Antibody Fv variants against a bacterial HNH domain protein

The starting design was an antibody Fv that sat across several helices and neighbouring loops of a bacterial HNH domain-containing protein. All structures and binding outcomes here came from computational prediction, and none was tested in an assay.

Target: MPTTAAQHCMLCQRQVELTFHHLIPRKMHRRAFFKKHYDKAQLQAGIMLCRLCHKTIHRFYDEMTLAKEYNSLALLLTSEKVQQHIEWAKKQR

Starting design: VH: EVQLVESGGGLVQPGGSLRLSCAASGFTGGPGFLHWVRQAPGKGLEWVARINQLFQITRYADSVKGRFTISADTSKNTAYLQMNSLRAEDTAVYYCARENVGFNPSHQFFEYWGQGTLVTVSS VL: DIQMTQSPSSLSASVGDRVTITCRASQDLTVSSLNLLAWYQQKPGKAPKLLIYWGSNLASGVPSRFSGSGSGTDFTLTISSLQPEDFATYYCQQPRTKKRTFGQGTKVEIK

Folding the sequences together gives this model.
Amino acid sequence: MPTTAAQHCMLCQRQVELTFHHLIPRKMHRRAFFKKHYDKAQLQAGIMLCRLCHKTIHRFYDEMTLAKEYNSLALLLTSEKVQQHIEWAKKQR
Amino acid sequence: EVQLVESGGGLVQPGGSLRLSCAASGFTGGPGFLHWVRQAPGKGLEWVARINQLFQITRYADSVKGRFTISADTSKNTAYLQMNSLRAEDTAVYYCARENVGFNPSHQFFEYWGQGTLVTVSS
Amino acid sequence: DIQMTQSPSSLSASVGDRVTITCRASQDLTVSSLNLLAWYQQKPGKAPKLLIYWGSNLASGVPSRFSGSGSGTDFTLTISSLQPEDFATYYCQQPRTKKRTFGQGTKVEIK
């Protein structure tokens, strides 16, 4: 039986409505540089985040920074801003 | 089929310079993050530097900052470590290690390693 | 920086023994219920090999006698029945920060 992490936010772990976050944000997919260096599967890779966490990481970092420095779950978790947000968010409804 | 091959190690005097290369082959998909990790004789592993190969964004351990420069030439699938102002404590086997971009959870850890190249700093 | 301390520094064991190695981090490695910790095996003259990622997940091709456990600052690597090919040095590693750090290593020797 498959078990998926998609049942809760991959940052705050709350079981709320989820949205898909592209690890390389979609706005970057149309740039020639990204089309040249990444295949379709790599560009489409993502994680499931609640709306709160998804909005927050885009408030913290622009799309180019997310694509260059935070393009995996592990890298996102190294951000001090993201870590502080997670501690706050997991207490919310 | 996936390989990382280091080269450029050797014997050098204190204060000298040396350039290491890490040639990559057999990887599918785009370039990832390339790391250098060193191991002094009889000692443990010490992380040295990393580079985002596409964007040339670098990070360094405090022990080498200002003396070592990591770089990459994506057209040759090769990363470099320029080591200047070498000290005896820089004597080590230098490994390159790679993590990839993607959804595979293990890609954020050092899944791929070269066999290492020895750098000896001795007068 | 996050300091990683392994225990013991070395041990002697026989084939078939259960071996336990611990790793303690100076800061919490559990973020969002994920354990930011890996274990590597290194044999003499060889590069390290990834064994365990995310604290407890076996890397591809790693035998099931290896397991990882723990959370927070305390992690354990267990070898349930030591085999001749398991005599090696084992390292924990944290990727929680951009400056990665390794434990000092635990050498497992034949008794």

Numbering is sequential along each chain, and binder residues are marked heavy or light. In CDR-H2, heavy Leu54 and Phe55 covered an aromatic patch of target Phe33, Phe34, His37 and Tyr38, while heavy Arg59 formed a salt bridge with target Glu69. CDR-H3 touched target Ala45 and Ala74. CDR-L1 lay against target Leu73, Leu77 and the loop from Met10 to Gln13, and CDR-L3 reached target Glu69, Tyr70 and Gln83. Each variant was compared with the parent sequence, meaning the best design up to that point.

With light S32R, predicted binding deteriorated relative to the parent sequence. Light Ser32 had hydrogen-bonded to the backbone of target Met10 and Leu11 and to Gln13, whereas the arginine variant had no reliable pose. A long, charged side chain probably could not reproduce those short-range bonds.

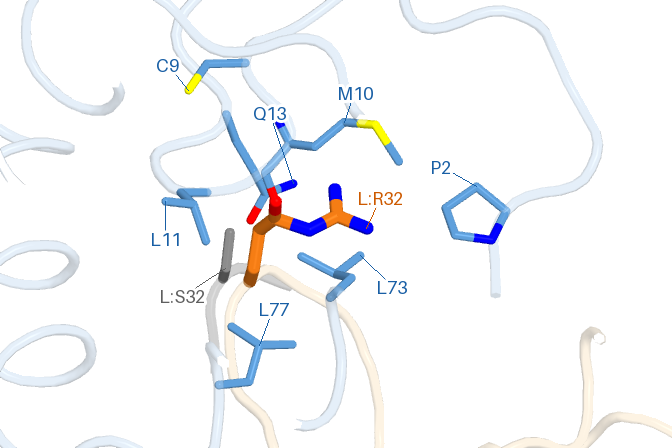
Light S32R near target Met10, Leu11 and Gln13, with the old side chain gray, the new one orange and target residues blue. Only one of the repeated predictions is pictured each time, with dashes for its possible hydrogen bonds; a bond that most other predictions lack is treated as absent in the text.

When heavy L54W and light S32W were introduced, predicted binding declined sharply. Heavy Leu54 had rested on target Phe33, His37 and Tyr38, and light Ser32 against the Leu11 loop. The complex could not be modelled with confidence, and either bulky indole may have crowded its site.

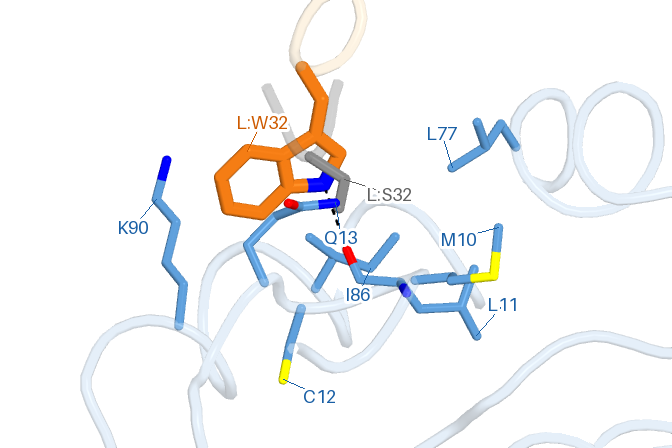
Light S32W beside target Met10, Leu11 and Gln13.

Against the target, the heavy F33Y/N52W variant was predicted to perform far worse than the parent sequence. Heavy Phe33 had contacted target Leu75, and heavy Asn52 had hydrogen-bonded to the backbone of target Lys68. No dependable pose emerged. Tryptophan was unlikely to preserve that bond, though the added hydroxyl could also have contributed.

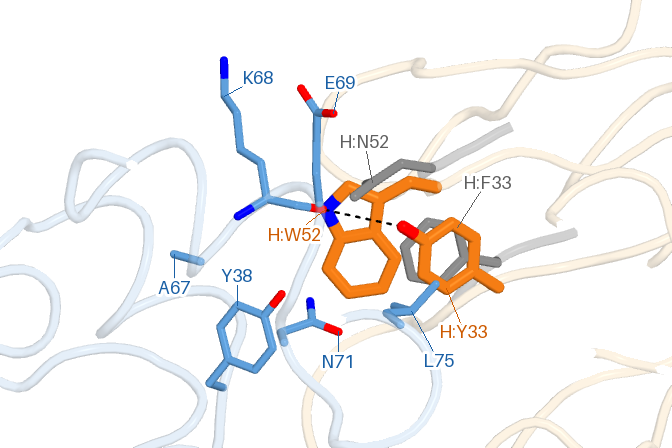
Heavy F33Y/N52W near target Lys68, Glu69 and Leu75.

For heavy L54R with light S32N, predicted binding fell steeply, and the placement became uncertain. Arginine brought charge to the aromatic patch that leucine had covered. Asparagine, although polar, may have been too long to copy serine's bonds to the target loop.

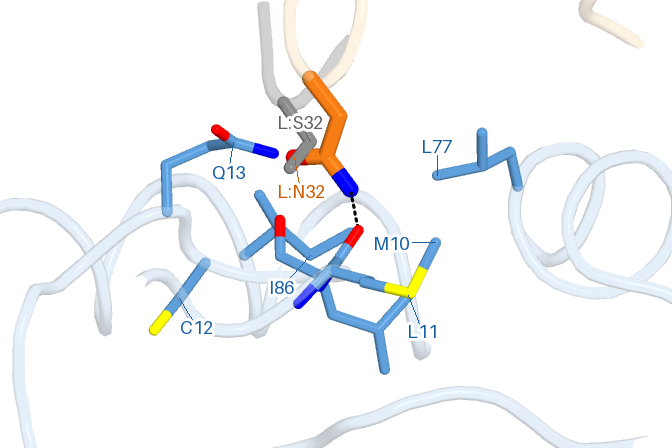
Light S32N alongside target Met10, Leu11 and Gln13.

When light V31L was introduced, predicted binding held steady. Leucine kept valine's contact with target Leu77 and reached Gln83, but light Ser32 lost its bonds to target Met10 and Gln13, and light Ser33 left Gln13. Gain and loss seemed to cancel, and the mutation was not kept.

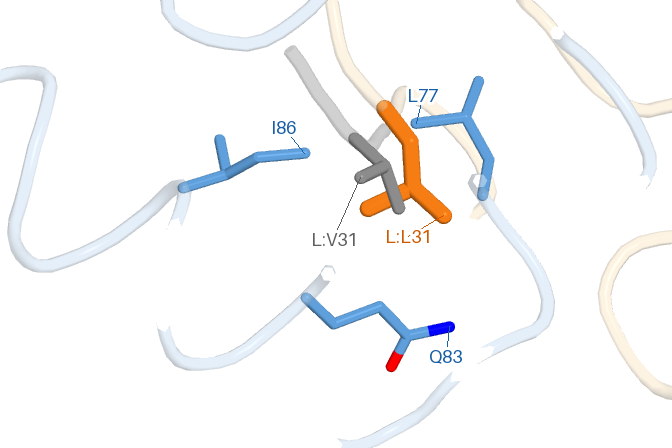
Light V31L among target Leu77, Gln83 and Ile86.

The variant combining heavy G30I and light T97N performed on par with the parent sequence in the prediction. Neither original residue had a stable contact. Heavy Ile30 now met target His37 and Tyr38, light Asn97 grazed Thr78, and light Val31 reached Gln83. The extra contact brought no evident benefit, so the starting design remained the parent.

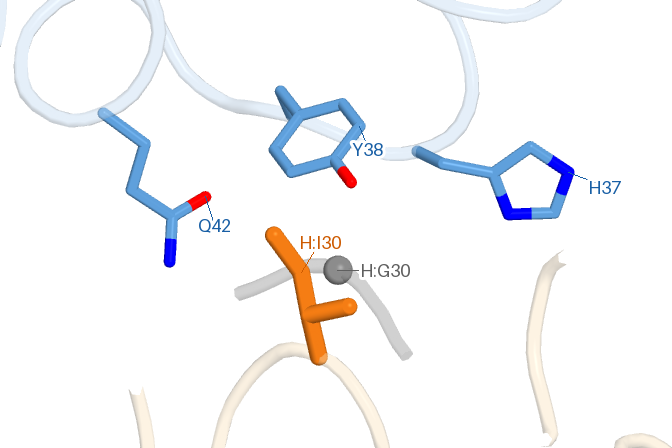
Heavy G30I next to target His37, Tyr38 and Gln42.

With heavy I57W and light K98N, predicted binding deteriorated greatly, leaving no trustworthy pose. Heavy Ile57 had lain against target Lys68 and Glu69, while light Lys98 had paired with Glu69 and hydrogen-bonded to Tyr70. Added bulk, lost charge or both could have upset this area.

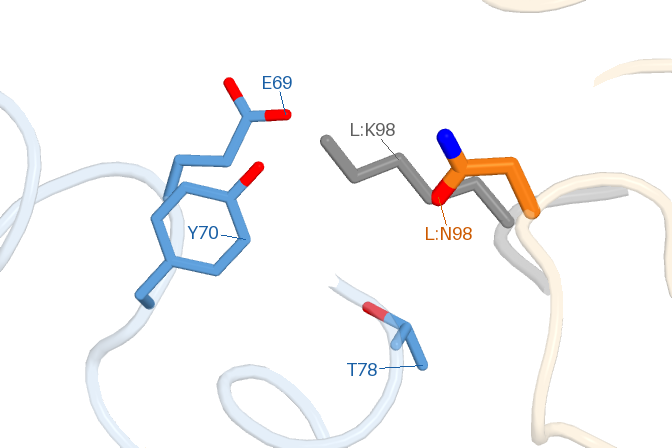
Light K98N near target Glu69 and Tyr70.

When heavy Q108D and light R96K were introduced, predicted binding improved, and this variant became the parent sequence. Heavy Asp108 touched target Ala74 as glutamine had. Light Arg96 had hydrogen-bonded to target Gln83; lysine lay against that residue and bonded to it through its own backbone. Light Val31 also reached Gln83, although light Lys98 lost its salt bridge. A closer fit around Gln83 was plausible, but neither mutation was tried alone.

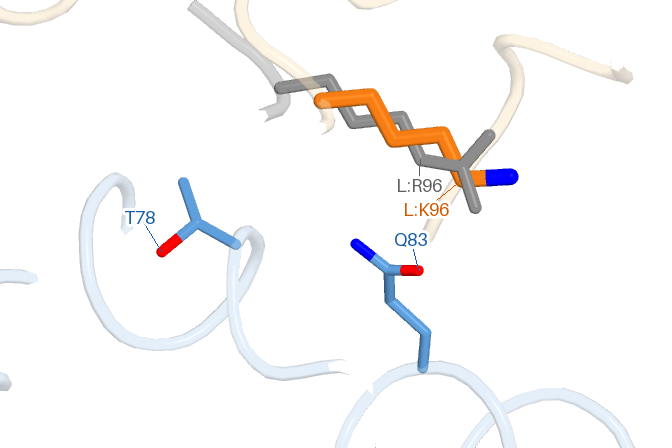
Light R96K with target Thr78 and Gln83.

The heavy D108Y plus light K98N variant was predicted to perform worse than this new parent. Tyrosine added target Thr78 to the Ala74 contact, but asparagine gave up lysine's hydrogen bond and packing with target Tyr70. That loss may have outweighed the added surface.

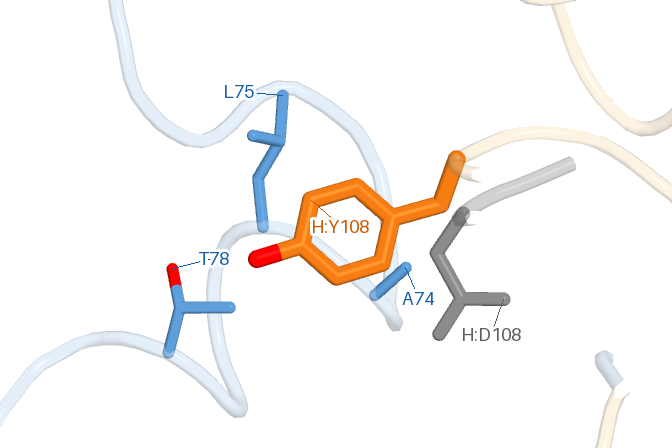
Heavy D108Y beside target Ala74, Leu75 and Thr78.

For light V31S/S33L, predicted binding dropped far below that of the parent, with no convincing pose. Light Val31 had contacted target Leu77 and Gln83, and light Ser33 had touched Gln13. The pair removed a hydrophobic group from beside a leucine and put one beside a polar amide, and either may have been costly.

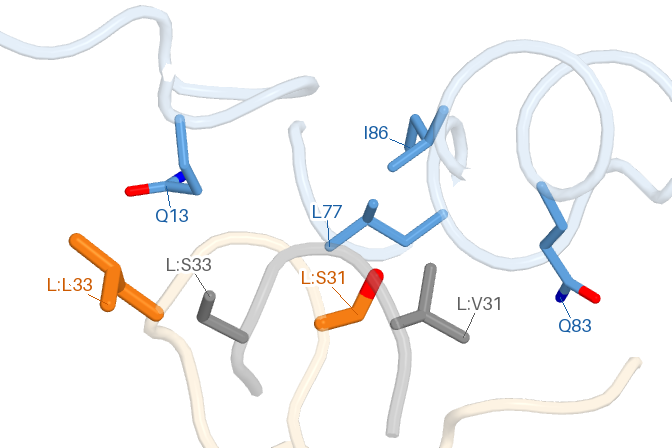
Light V31S/S33L near target Gln13, Leu77 and Gln83.

When heavy L54E/I57V was introduced, predicted binding declined and the Fv shifted. Glutamate kept only target Phe33 of leucine's aromatic partners, and valine lost isoleucine's hold on target Lys68 and Glu69. Heavy Phe55 left target Phe34, and the heavy Arg59 salt bridge broke. New contacts around target Ser72 to Ala74 apparently did not compensate.

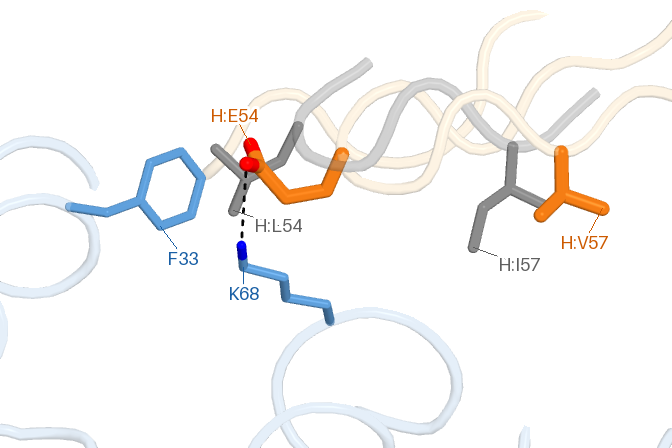
Heavy L54E/I57V by target Phe33 and Lys68, with the old binder laid onto the new pose.

Against the target, the heavy F103Y plus light K98V variant performed worse than the parent sequence in the prediction. The heavy-chain ring moved from target Ala45 to Ala41 and Gln42, and heavy His107 gained a hydrogen bond to Ser72. Valine, like asparagine before it, lost target Tyr70, which suggested that lysine's reach mattered.

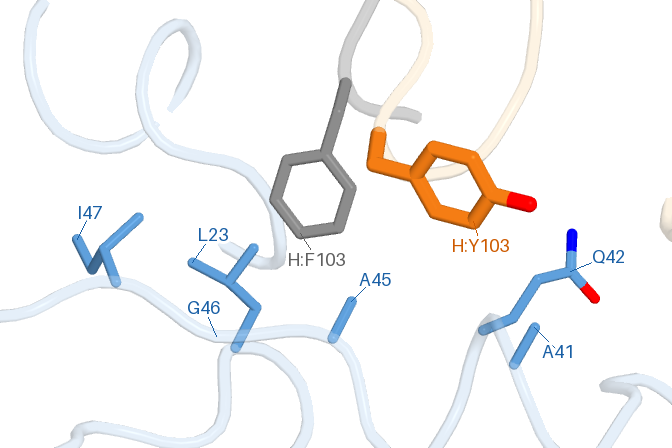
Heavy F103Y among target Ala41, Gln42 and Ala45.

With light S32M/P95L, predicted binding weakened. Methionine lay against target Met10, Leu11, Gln13 and Leu73 but made none of serine's hydrogen bonds, while light Leu95 only brushed Thr78, as proline had. Light Lys98 regained its salt bridge, but light Lys96 lost its bond to target Gln83. Packing seemed a poor exchange for the polar bonds.

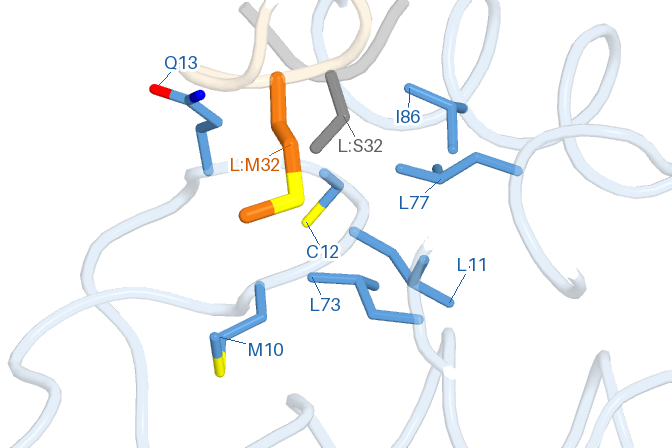
Light S32M against target Met10, Leu11, Gln13 and Leu73.

When heavy N104I and light L36F were introduced, predicted binding improved, and both were carried forward. Neither original residue had a lasting contact, nor did heavy Ile104. Light Phe36, however, reached target Leu77, and light Trp54 settled on Ala74, although some CDR-L1 contacts with Gln13 and Gln83 were lost. Better hydrophobic cover of the helix was a likely reason, but an indirect effect of the isoleucine could not be excluded.

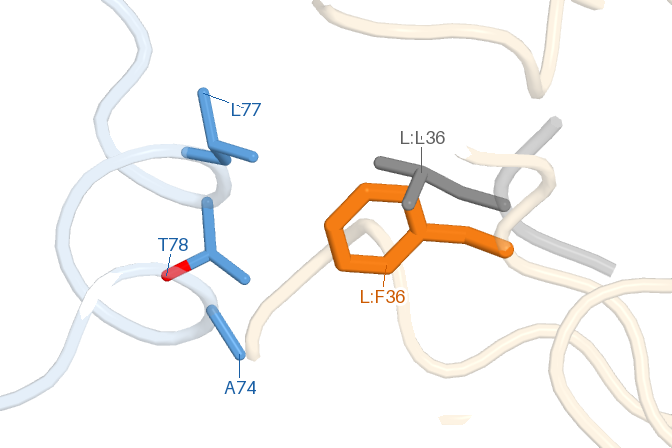
Light L36F beside target Ala74, Leu77 and Thr78.

The heavy D108E plus light V31F variant was predicted to perform far worse than the updated parent and could not be placed reliably. Heavy Asp108 had only skimmed target Leu75 and Thr78, whereas light Val31 sat on Leu77. The ring may have been too large there, though the longer acid could have shared the blame.

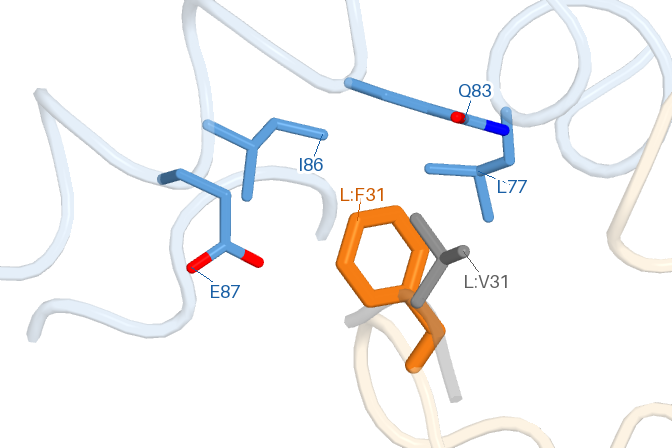
Light V31F near target Leu77, Gln83 and Ile86.

For light V31T/F36Y, predicted binding deteriorated severely, and the pose was uncertain. Both original side chains had pressed on target Leu77, and both replacements brought a hydroxyl with little change of shape. The result suggested that this surface disfavored polar groups.

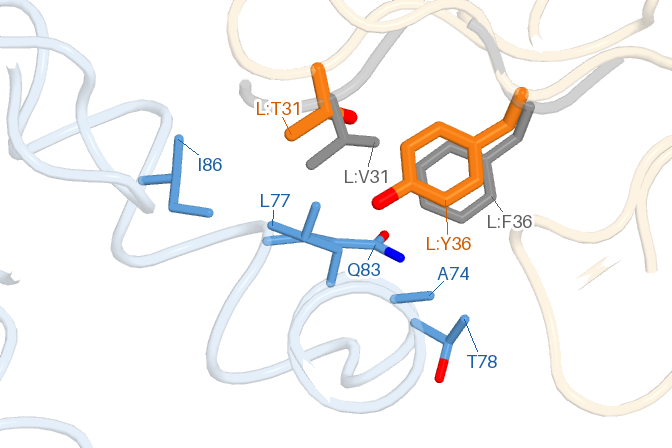
Light V31T/F36Y around target Leu77 and Thr78, with the variant laid onto the earlier design's pose.

When heavy P105L was introduced, predicted binding improved, making this the parent sequence. Proline had touched target Ser72, and leucine instead lay against Leu73. Heavy Ile104 gained a backbone-to-backbone hydrogen bond with target Leu73, and heavy Phe103 contacted Ala45. Removing proline's constraint probably let CDR-H3 settle closer.

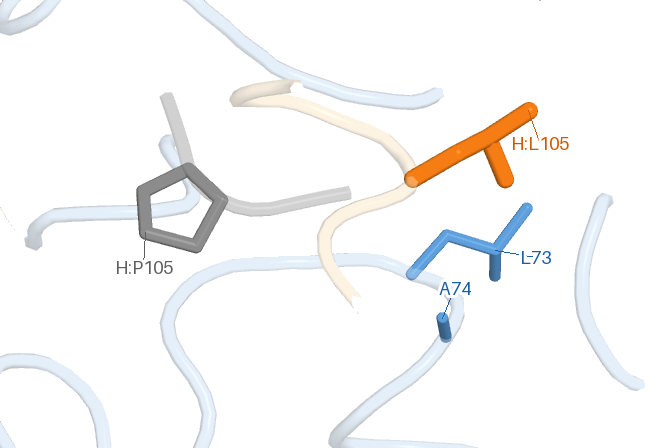
Heavy P105L by target Leu73 and Ala74, with the old binder laid onto the new pose.

Against the target, the light S32L/K96L variant was predicted to perform worse than the parent sequence. Light Leu32 added target Ile86 to serine's contacts but lost the hydrogen bond to the Leu11 backbone. Light Leu96 traded target Gln83 for Thr78, and heavy Phe103 left Ala45. Again, added packing apparently failed to replace a polar anchor.

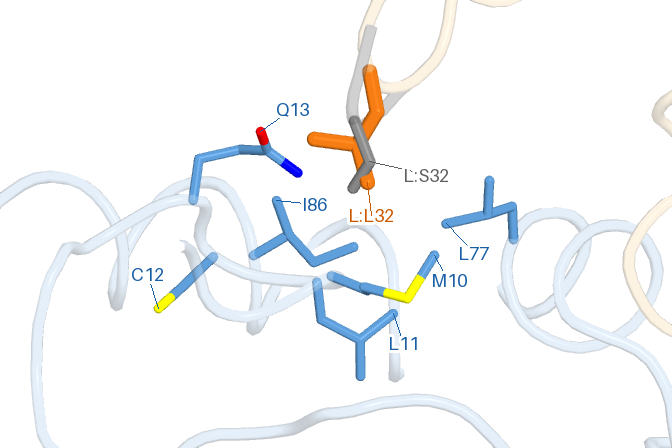
Light S32L among target Leu11, Gln13, Leu77 and Ile86.

The best design therefore carried heavy N104I/P105L/Q108D and light L36F/R96K. It had a confidently modelled interface and was predicted to bind far better than the starting design.

Final design: VH: EVQLVESGGGLVQPGGSLRLSCAASGFTGGPGFLHWVRQAPGKGLEWVARINQLFQITRYADSVKGRFTISADTSKNTAYLQMNSLRAEDTAVYYCARENVGFILSHDFFEYWGQGTLVTVSS VL: DIQMTQSPSSLSASVGDRVTITCRASQDLTVSSLNFLAWYQQKPGKAPKLLIYWGSNLASGVPSRFSGSGSGTDFTLTISSLQPEDFATYYCQQPKTKKRTFGQGTKVEIK

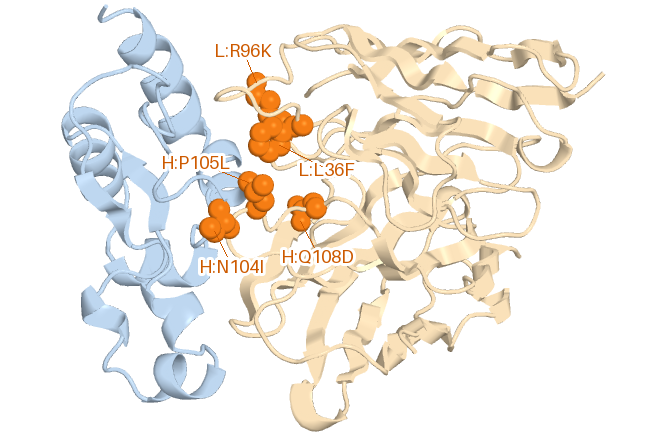
The whole final complex, with the target pale blue, the binder pale orange and side chains that differ from the start as orange spheres.

The predictions favored nonpolar cover of the target helix from Leu73 to Thr78. That meant leucine at heavy 105, a CDR-H3 backbone able to bond with target Ser72 and Leu73, phenylalanine at light 36 and a modest aliphatic residue at light 31. They also favored keeping hydrophobic heavy Leu54, Phe55 and Ile57 on the aromatic patch and target Lys68, heavy Phe103 near target Tyr38 and Ala45, and positive heavy Arg59 opposite target Glu69. On the light chain, they favored a small hydrogen-bonding serine at 32 against the target Leu11 backbone, and lysine at 96 by target Gln83.

Every variant that replaced light Ser32 or Lys98 fared worse, although the latter made no steady contact in the final model. The predictions also argued against tryptophan in CDR-H2, charge at heavy 54 and hydroxyls facing target Leu77. Most of that evidence came from paired mutations, so it applied more firmly to the combinations than to any single residue.